# Redesigning a minibinder for an archaeal GIY-YIG nuclease family protein

The target is a GIY-YIG nuclease family protein from an archaeon.

Target sequence: MSEKKQKVERNYFRYTLKRGNKIVYFGITNNLKRRVSEHKQVGLKFTSMSKIGPAVSRQSALNWERSSKKKYKKSHKGELPEYSNR

Starting binder sequence: EEEEEEEDEYTLDEEEAEELEAFLREEFAGEFDEDDLEWFISAVQILFEDGYAMNEEMMRNFAEMFAGEEGAEAVIRMMERAKEFIAEFRARRA

A model of the two together, with the target as the first chain:
């Protein structure tokens, strides 16, 4: 037990974008409101954004995003959500 | 009101979401590999966030879309335990 635990900032949110009941994007951000605006600016079409659980560290969010794409493909015939290839 | 957080039956606060994840990880340890377990727990958290936790048809439809037919059964079992855990957790805090 030699590792020194430092307080890791938990200011990242995991989220999905949906169009109706269909997931069209997985993402992470440290600012949900700004990210929604950015998505709208680039023209993504979605009806809602859903936050997933509590805020987490940036590294945890990145790991989740990578893992979620693999798992999504596993249950969707190898496809990613419509906007997730960016 | 001490916290301006919510009135929201479907939304968990940060402590609840964190404790729920720990409970599910321990309760279902050994039944799934770590990647599947993390995936199913994410589905559970989304179900609470979206308000599907109280609608079995919506819950089942989402679970199948998110995790596939096989994964949906796991998510549904986890949701049953999750609802019990959250109810007990909130009752202790009341």
């Amino acid at each position: 037990m030699s590792e020194k635990k430092q307080k890791v900032e938990r200011n990242y949110f995991r989220y999905t974008l949906k169009r109706g009941n269909k997931i069209v994007y997985f993402g992470i951000t440290n600012n949900l409101k700004r990210r929604v605006s950015e998505h709208k600016q680039v023209g993504l079409k979605f009806t809602s954004m859903s936050k997933i659980g509590p805020a987490v560290s940036r590294q945890s969010a990145l790991n989740w995003e990578r893992s979620s794409k693999k798992k999504y493909k596993k249950s969707h015939k190898g496809e990613l959500p419509e906007y997730s290839n960016r | 009101e001490e916290e301006e957080e919510e009135e929201d039956e479907y939304t968990l606060d940060e402590e609840e979401a964190e404790e729920l994840e720990a409970f599910l990880r321990e309760e279902f340890a050994g039944e799934f590999d770590e990647d599947d377990l993390e995936w199913f727990i994410s589905a559970v958290q989304i179900l609470f966030e979206d308000g599907y936790a109280m609608n079995e048809e919506m819950m089942r439809n989402f679970a199948e879309m998110f995790a596939g037919e096989e994964g949906a059964e796991a998510v549904i079992r986890m949701m049953e335990r999750a609802k019990e855990f959250i109810a007990e957790f909130r009752a202790r805090r009341a």

Every structure and binding outcome here is a computer prediction, not a measurement.

## Ala17Asp and Phe62Ala

The starting design serves as the first baseline. In its first helix, Ala17 rests against target Gly53 and Pro54, and in its third, Phe62 lies against target Ile23. With Ala17Asp and Phe62Ala together, predicted affinity falls sharply, and the variant is discarded.

No reliable bound structure emerges. Putting a charge in a snug spot could be costly, as could removing a hydrophobic ring, but the two effects cannot be separated.

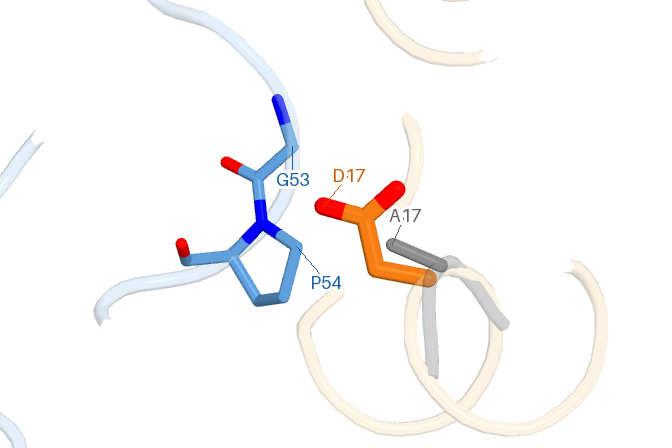
Ala17Asp overlaid on the baseline pose near target Gly53 and Pro54, with the old side chain in gray, the new one in orange and target residues in blue. Throughout, dashed lines are the polar contacts of just the one model drawn; some don't hold up in repeat predictions, and the text doesn't count them.

## Ser42Phe and Phe62Asp

Ser42Phe replaces a serine in the binder's second helix that hydrogen bonds to target Trp64, while Phe62Asp changes the ring beside target Ile23. Computed binding goes down steeply, so the baseline stands.

The binder's placement becomes uncertain. Phenylalanine cannot make serine's hydrogen bond, and aspartate is a poor partner for isoleucine, so either replacement may be responsible.

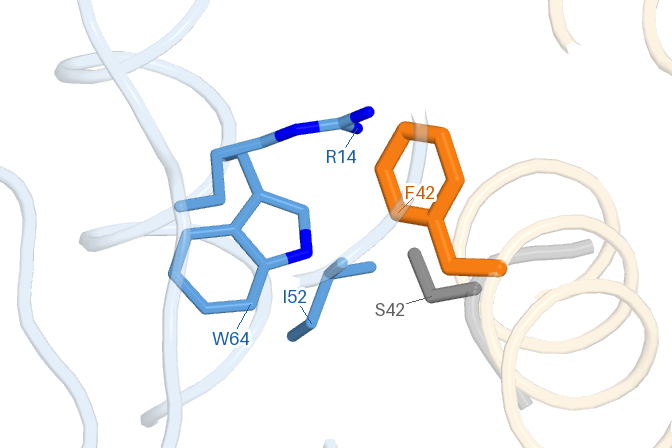
Ser42Phe overlaid on the baseline pose, with target Arg14, Ile52 and Trp64.

## Ala17Asn and Asp35Gln

This variant combines Ala17Asn, facing target Gly53 and Pro54, with Asp35Gln, at a second-helix position that grazes target Ser67 and Lys71. Predicted affinity is much lower, and neither is kept.

There is no trustworthy pose to inspect. Asparagine is neutral, so if binder position 17 is the cause, size or polarity may matter even without a charge.

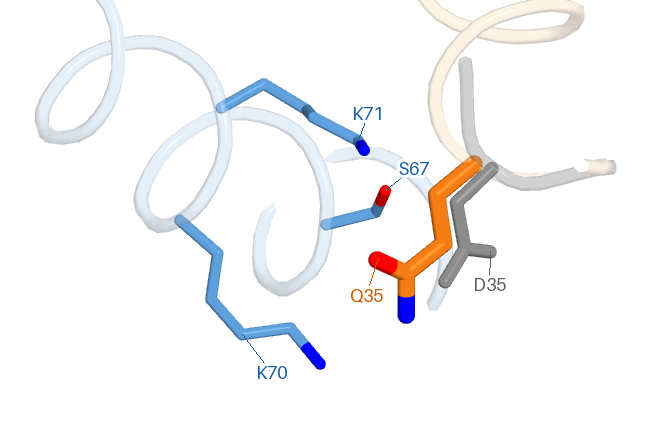
Asp35Gln superimposed on the baseline pose beside target Ser67, Lys70 and Lys71.

## Glu14Met and Glu18Trp

In the binder's first helix, Glu14 touches target Pro54 and Glu18 forms a salt bridge with target Arg10. Glu14Met and Glu18Trp make both hydrophobic. Predicted affinity decreases greatly, and both glutamates stay.

The variant cannot be placed with confidence. Tryptophan cannot form the salt bridge, and its bulk may be hard to accommodate, though the methionine could also contribute.

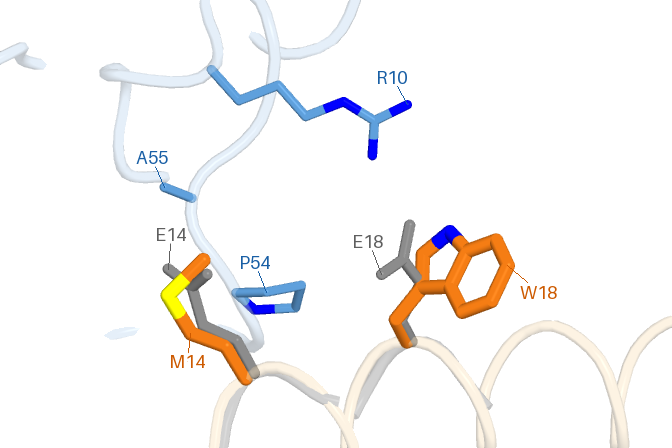
Glu14Met and Glu18Trp overlaid on the baseline pose, with target Arg10, Pro54 and Ala55.

## Glu38Asp and Ala67Asp

Glu38Asp shortens a second-helix side chain that brushes target Trp64 and Ser67. Ala67Asp adds a charge where the binder's third helix just reaches target Ser75. Computed binding goes down, and the pair is dropped.

Such faint original contacts do not explain the loss, and the variant offers no dependable pose.

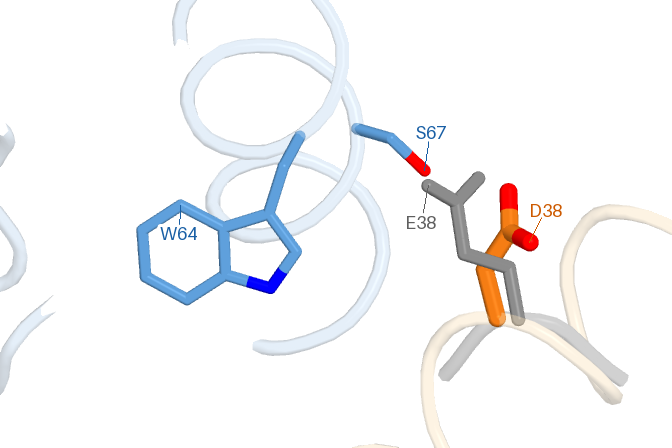
Glu38Asp superimposed on the baseline pose near target Trp64 and Ser67.

## Glu18Asn and Met65Phe

Glu18Asn removes the binder's charged partner for target Arg10. Met65Phe changes a third-helix residue that contacts target Ile23 and makes a backbone hydrogen bond with target His76. Predicted affinity is about the same, and the baseline is retained.

The binder sits differently, however. Its Asn18 has no lasting contact, while Phe65 keeps the hydrogen bond and nestles among target Ile23, Val24, Tyr25, Phe26, Tyr72 and Pro81. The new packing may offset the lost salt bridge, although the changed pose complicates that reading.

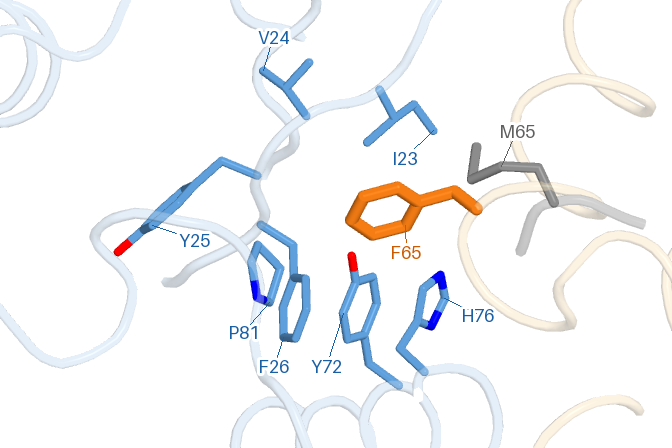
Met65Phe among target Ile23, Val24, Tyr25, Phe26, Tyr72, His76 and Pro81.

## Ala17Phe and Ala67Asn

Two binder alanines change: Ala17Phe, against target Gly53 and Pro54, and Ala67Asn, in light contact with target Ser75. Predicted affinity falls a long way, so both alanines remain.

No convincing complex is predicted. A hydrophobic side chain at binder position 17 fares much as the polar ones do, suggesting a shortage of room, though each comes with a second replacement.

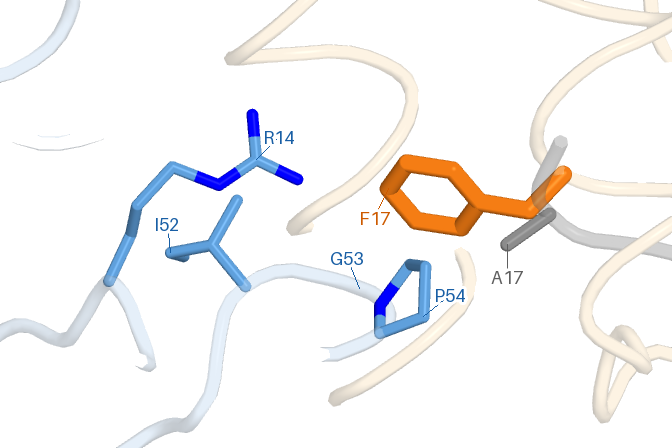
Ala17Phe with target Arg14, Ile52, Gly53 and Pro54.

## Gln45Phe

Gln45, in the binder's second helix, lies over target Ile52 and Gly53. With Gln45Phe alone, predicted affinity rises, and this variant becomes the baseline.

The ring covers the same residues, probably matching their largely nonpolar surface better than an amide does. Elsewhere, binder Glu14 gains a salt bridge with target Lys51, and binder Ile46 picks up target Thr16 and Ser50, while binder Met65 loses its packing against target Ile23. Some of the benefit may come from these adjustments.

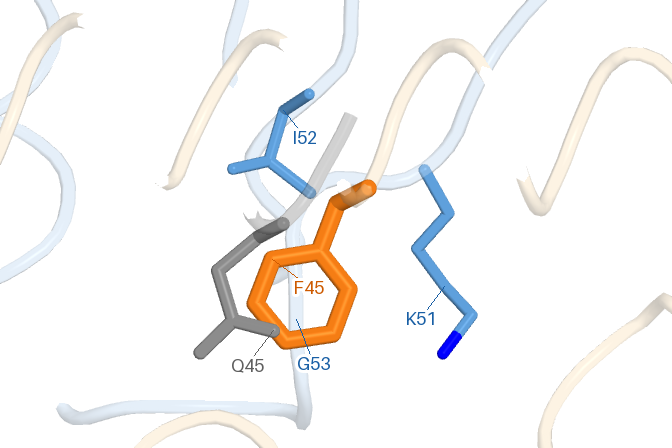
Gln45Phe beside target Lys51, Ile52 and Gly53.

## Glu7Tyr and Asp8Tyr

Glu7Tyr and Asp8Tyr alter the binder's acidic N-terminal loop, where neither original residue consistently touches the target. Computed binding goes up, and both tyrosines are carried forward.

Binder Tyr8 only skims target Leu32, Tyr7 has no regular partner, and binder Glu49 stops packing against target Lys51. These contacts leave the gain unexplained.

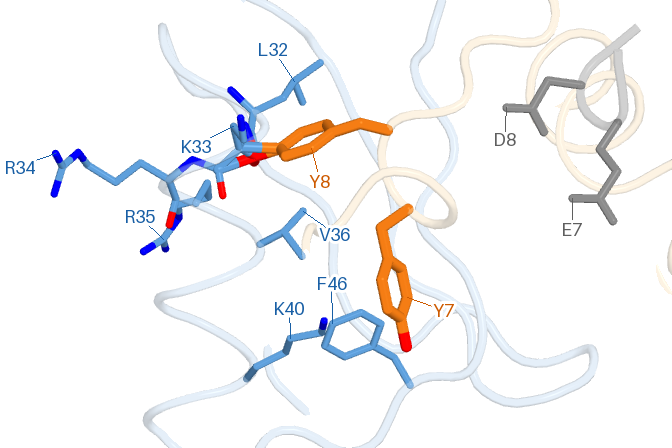
Glu7Tyr and Asp8Tyr, with the previous binder overlaid on the new pose and target residues including Leu32, Arg35, Lys40 and Phe46.

## Glu4Pro and Ser42Thr

Glu4Pro changes another binder loop residue without a stable contact. Ser42Thr adds a methyl group to the side chain that hydrogen bonds to target Trp64. Predicted affinity increases, and both join the baseline.

Binder Thr42 preserves the hydrogen bond and now also presses against target Ile52 and Trp64, while binder Glu21 gains contact with target Pro54. The methyl plausibly fills a small gap, but a contribution from the proline cannot be excluded.

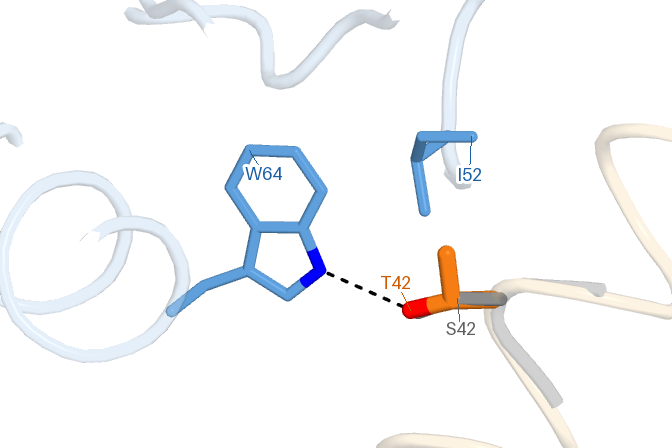
Ser42Thr with target Ile52 and Trp64.

## Ile46Phe and Asn61Tyr

Ile46Phe enlarges a second-helix residue seated on target Ser50 and Ile52, and Asn61Tyr changes a third-helix residue that grazes target Asn21. Predicted affinity is far lower, leaving the baseline in place.

Binder Phe46 keeps those neighbors and also reaches target Thr16 and Ile23, while binder Tyr61 remains peripheral. Binder Met58 and Met65 gain packing with target Asn21 and His76, respectively. The added contacts do not account for the drop; perhaps the rigid ring fits less comfortably than isoleucine.

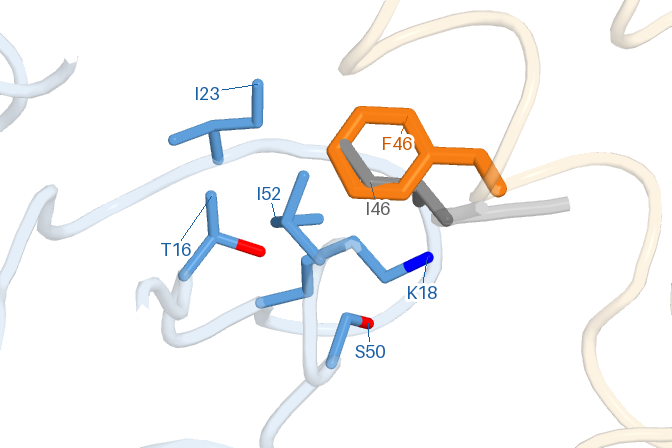
Ile46Phe among target Thr16, Lys18, Ile23, Ser50 and Ile52.

## Ala17Pro and Asp36Glu

Ala17Pro changes the alanine against target Gly53 and Pro54. Asp36Glu lengthens the second-helix residue that forms a salt bridge with target Lys71. Computed binding goes down markedly, and the variant is set aside.

Its pose is unresolved. Proline may distort the binder's first helix, since it lacks a backbone amide hydrogen, and the longer acid could misalign the salt bridge.

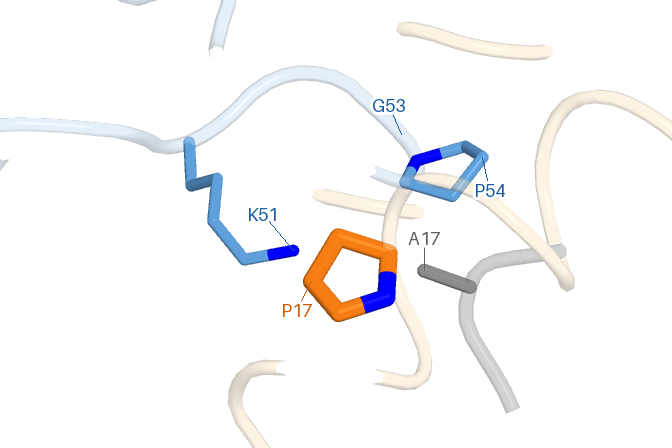
Ala17Pro overlaid on the baseline pose near target Lys51, Gly53 and Pro54.

## Glu9Leu

Glu9Leu puts a hydrophobic side chain at a binder loop position with no persistent target contact. Predicted affinity is essentially unchanged, so the glutamate stays.

The leucine brushes target Ser48, Met49 and Ser50, probably too lightly to bury much surface.

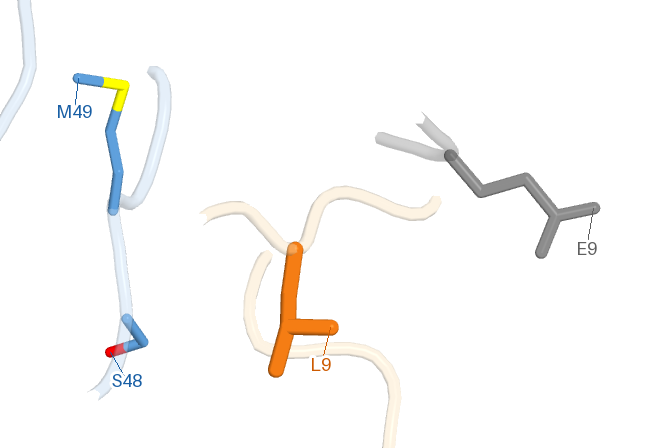
Glu9Leu near target Ser48 and Met49, with the baseline overlaid on the new pose.

## Ala17Tyr and Glu21Ile

Ala17Tyr and Glu21Ile both replace first-helix residues that touch target Pro54. The alanine also meets target Gly53, and the glutamate forms a salt bridge with target Arg14. Predicted affinity decreases sharply, and neither replacement is adopted.

The prediction settles on no reliable arrangement. Crowding by tyrosine and loss of the charge pair are both reasonable explanations.

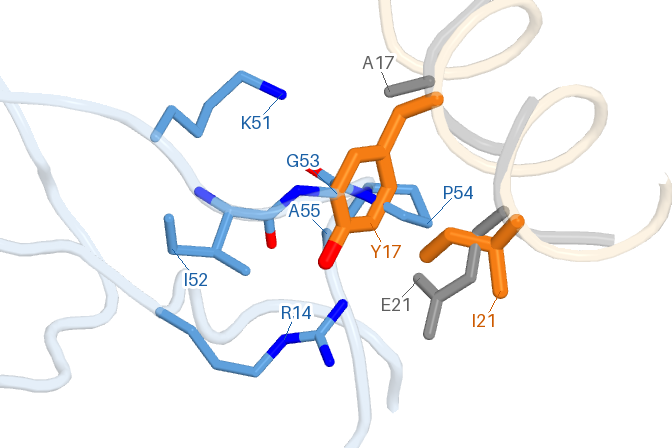
Ala17Tyr and Glu21Ile overlaid on the baseline pose, with target Arg14 and Lys51 through Ala55.

## Thr42Phe and Phe45Met

Binder Thr42 contacts target Ile52 and hydrogen bonds to target Trp64, while binder Phe45 covers target Ile52 and Gly53. With Thr42Phe and Phe45Met, predicted affinity falls heavily, and the baseline holds.

The binder shifts to another pose, with its Phe42 against target Ser67, Ser68 and Lys71 and its Met45 against target Ser67. A ring may not fit the threonine's space, consistent with the earlier Ser42Phe variant, though losing Phe45 could matter too.

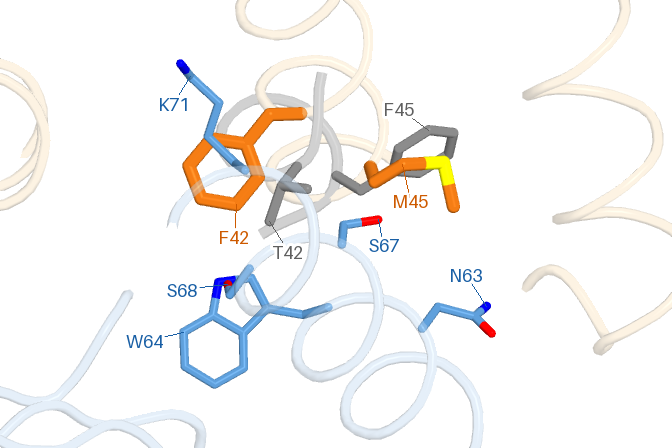
Thr42Phe and Phe45Met with target Asn63, Trp64, Ser67, Ser68 and Lys71, with the baseline overlaid on the new pose.

## Thr42Ser and Phe45His

Thr42Ser removes a methyl group beside target Ile52 and Trp64, and Phe45His puts a more polar ring over target Ile52 and Gly53. Computed binding goes down substantially, so Thr42 and Phe45 stay in the binder.

Serine still makes the hydrogen bond but lacks threonine's packing, and histidine touches the same residues as phenylalanine. Binder Glu21 and Phe62 lose their packing against target Pro54 and Asn21, respectively. This patch appears to favor nonpolar coverage in addition to the hydrogen bond.

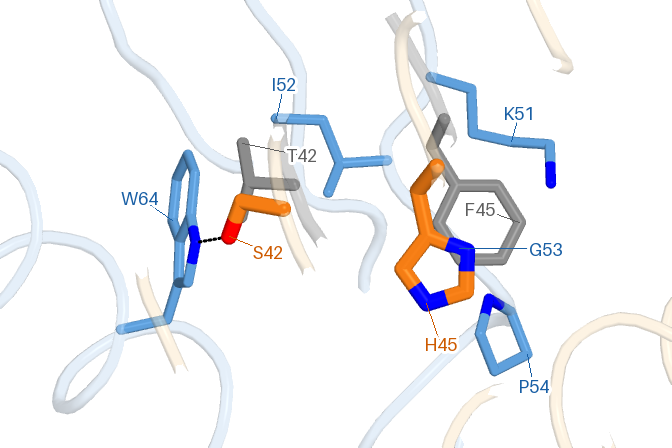
Thr42Ser and Phe45His with target Lys51 through Pro54 and Trp64.

## Trp39Tyr and Ile76Leu

Trp39Tyr shrinks a second-helix aromatic that sits against target Phe26, Ser68, Lys71 and Tyr72. Ile76Leu changes a fourth-helix residue with no sustained target contact. Predicted affinity is higher, and both replacements are kept.

Binder Tyr39 retains those partners except target Phe26, and binder Leu76 stays out of the interface. Binder Glu38 gains a hydrogen bond to target Ser67, binder Phe62 meets target Lys18, and binder Met65 recovers its backbone hydrogen bond with target His76. The smaller ring may let the helices settle more closely, although the leucine could help indirectly.

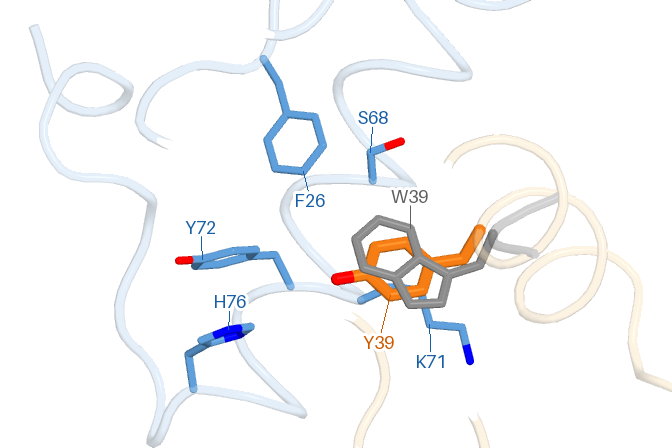
Trp39Tyr with target Phe26, Ser68, Lys71, Tyr72 and His76.

## The resulting design

The best design carries Glu4Pro, Glu7Tyr, Asp8Tyr, Trp39Tyr, Ser42Thr, Gln45Phe and Ile76Leu. Its predicted affinity is much higher than the starting design's, and its interface is modelled with confidence.

Final binder sequence: EEEPEEYYEYTLDEEEAEELEAFLREEFAGEFDEDDLEYFITAVFILFEDGYAMNEEMMRNFAEMFAGEEGAEAVLRMMERAKEFIAEFRARRA

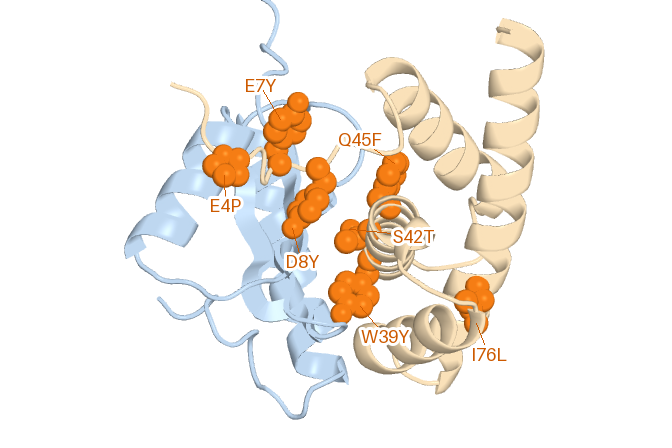
The whole final complex, with the target in pale blue, the binder in pale orange and side chains that differ from the start as orange spheres.

## What this target wants from a binder

The predictions favor a second helix that closely covers target Ile52, Gly53 and Trp64. Phenylalanine at binder position 45 has the clearest support, as the only gain traced to a single replacement. Beside it, the preferred combination has threonine at 42, offering both a hydroxyl and a methyl, and a branched hydrophobic isoleucine at 46. Binder Tyr39 supplies an aromatic ring against target Ser68, Lys71 and Tyr72.

On one flank, the favored design keeps a small Ala17 against target Gly53 and Pro54. On the other, its Phe62 and Phe66 cover target Ile23. Acidic side chains complete the modelled interface: binder Glu14, Glu21, Asp36 and Asp50 pair with target Lys51, Arg14, Lys71 and Lys18, respectively.

In the binder, the predictions argue against anything larger than alanine at 17, phenylalanine at 42 or 46, histidine or methionine at 45, and removing the ring at 62. They also caution against trading the first helix's target-facing glutamates for hydrophobic residues. Each warning comes from paired replacements, so individual blame is uncertain. Overall, they favor side chains matched to the available space and local polarity over bulk that merely adds contacts.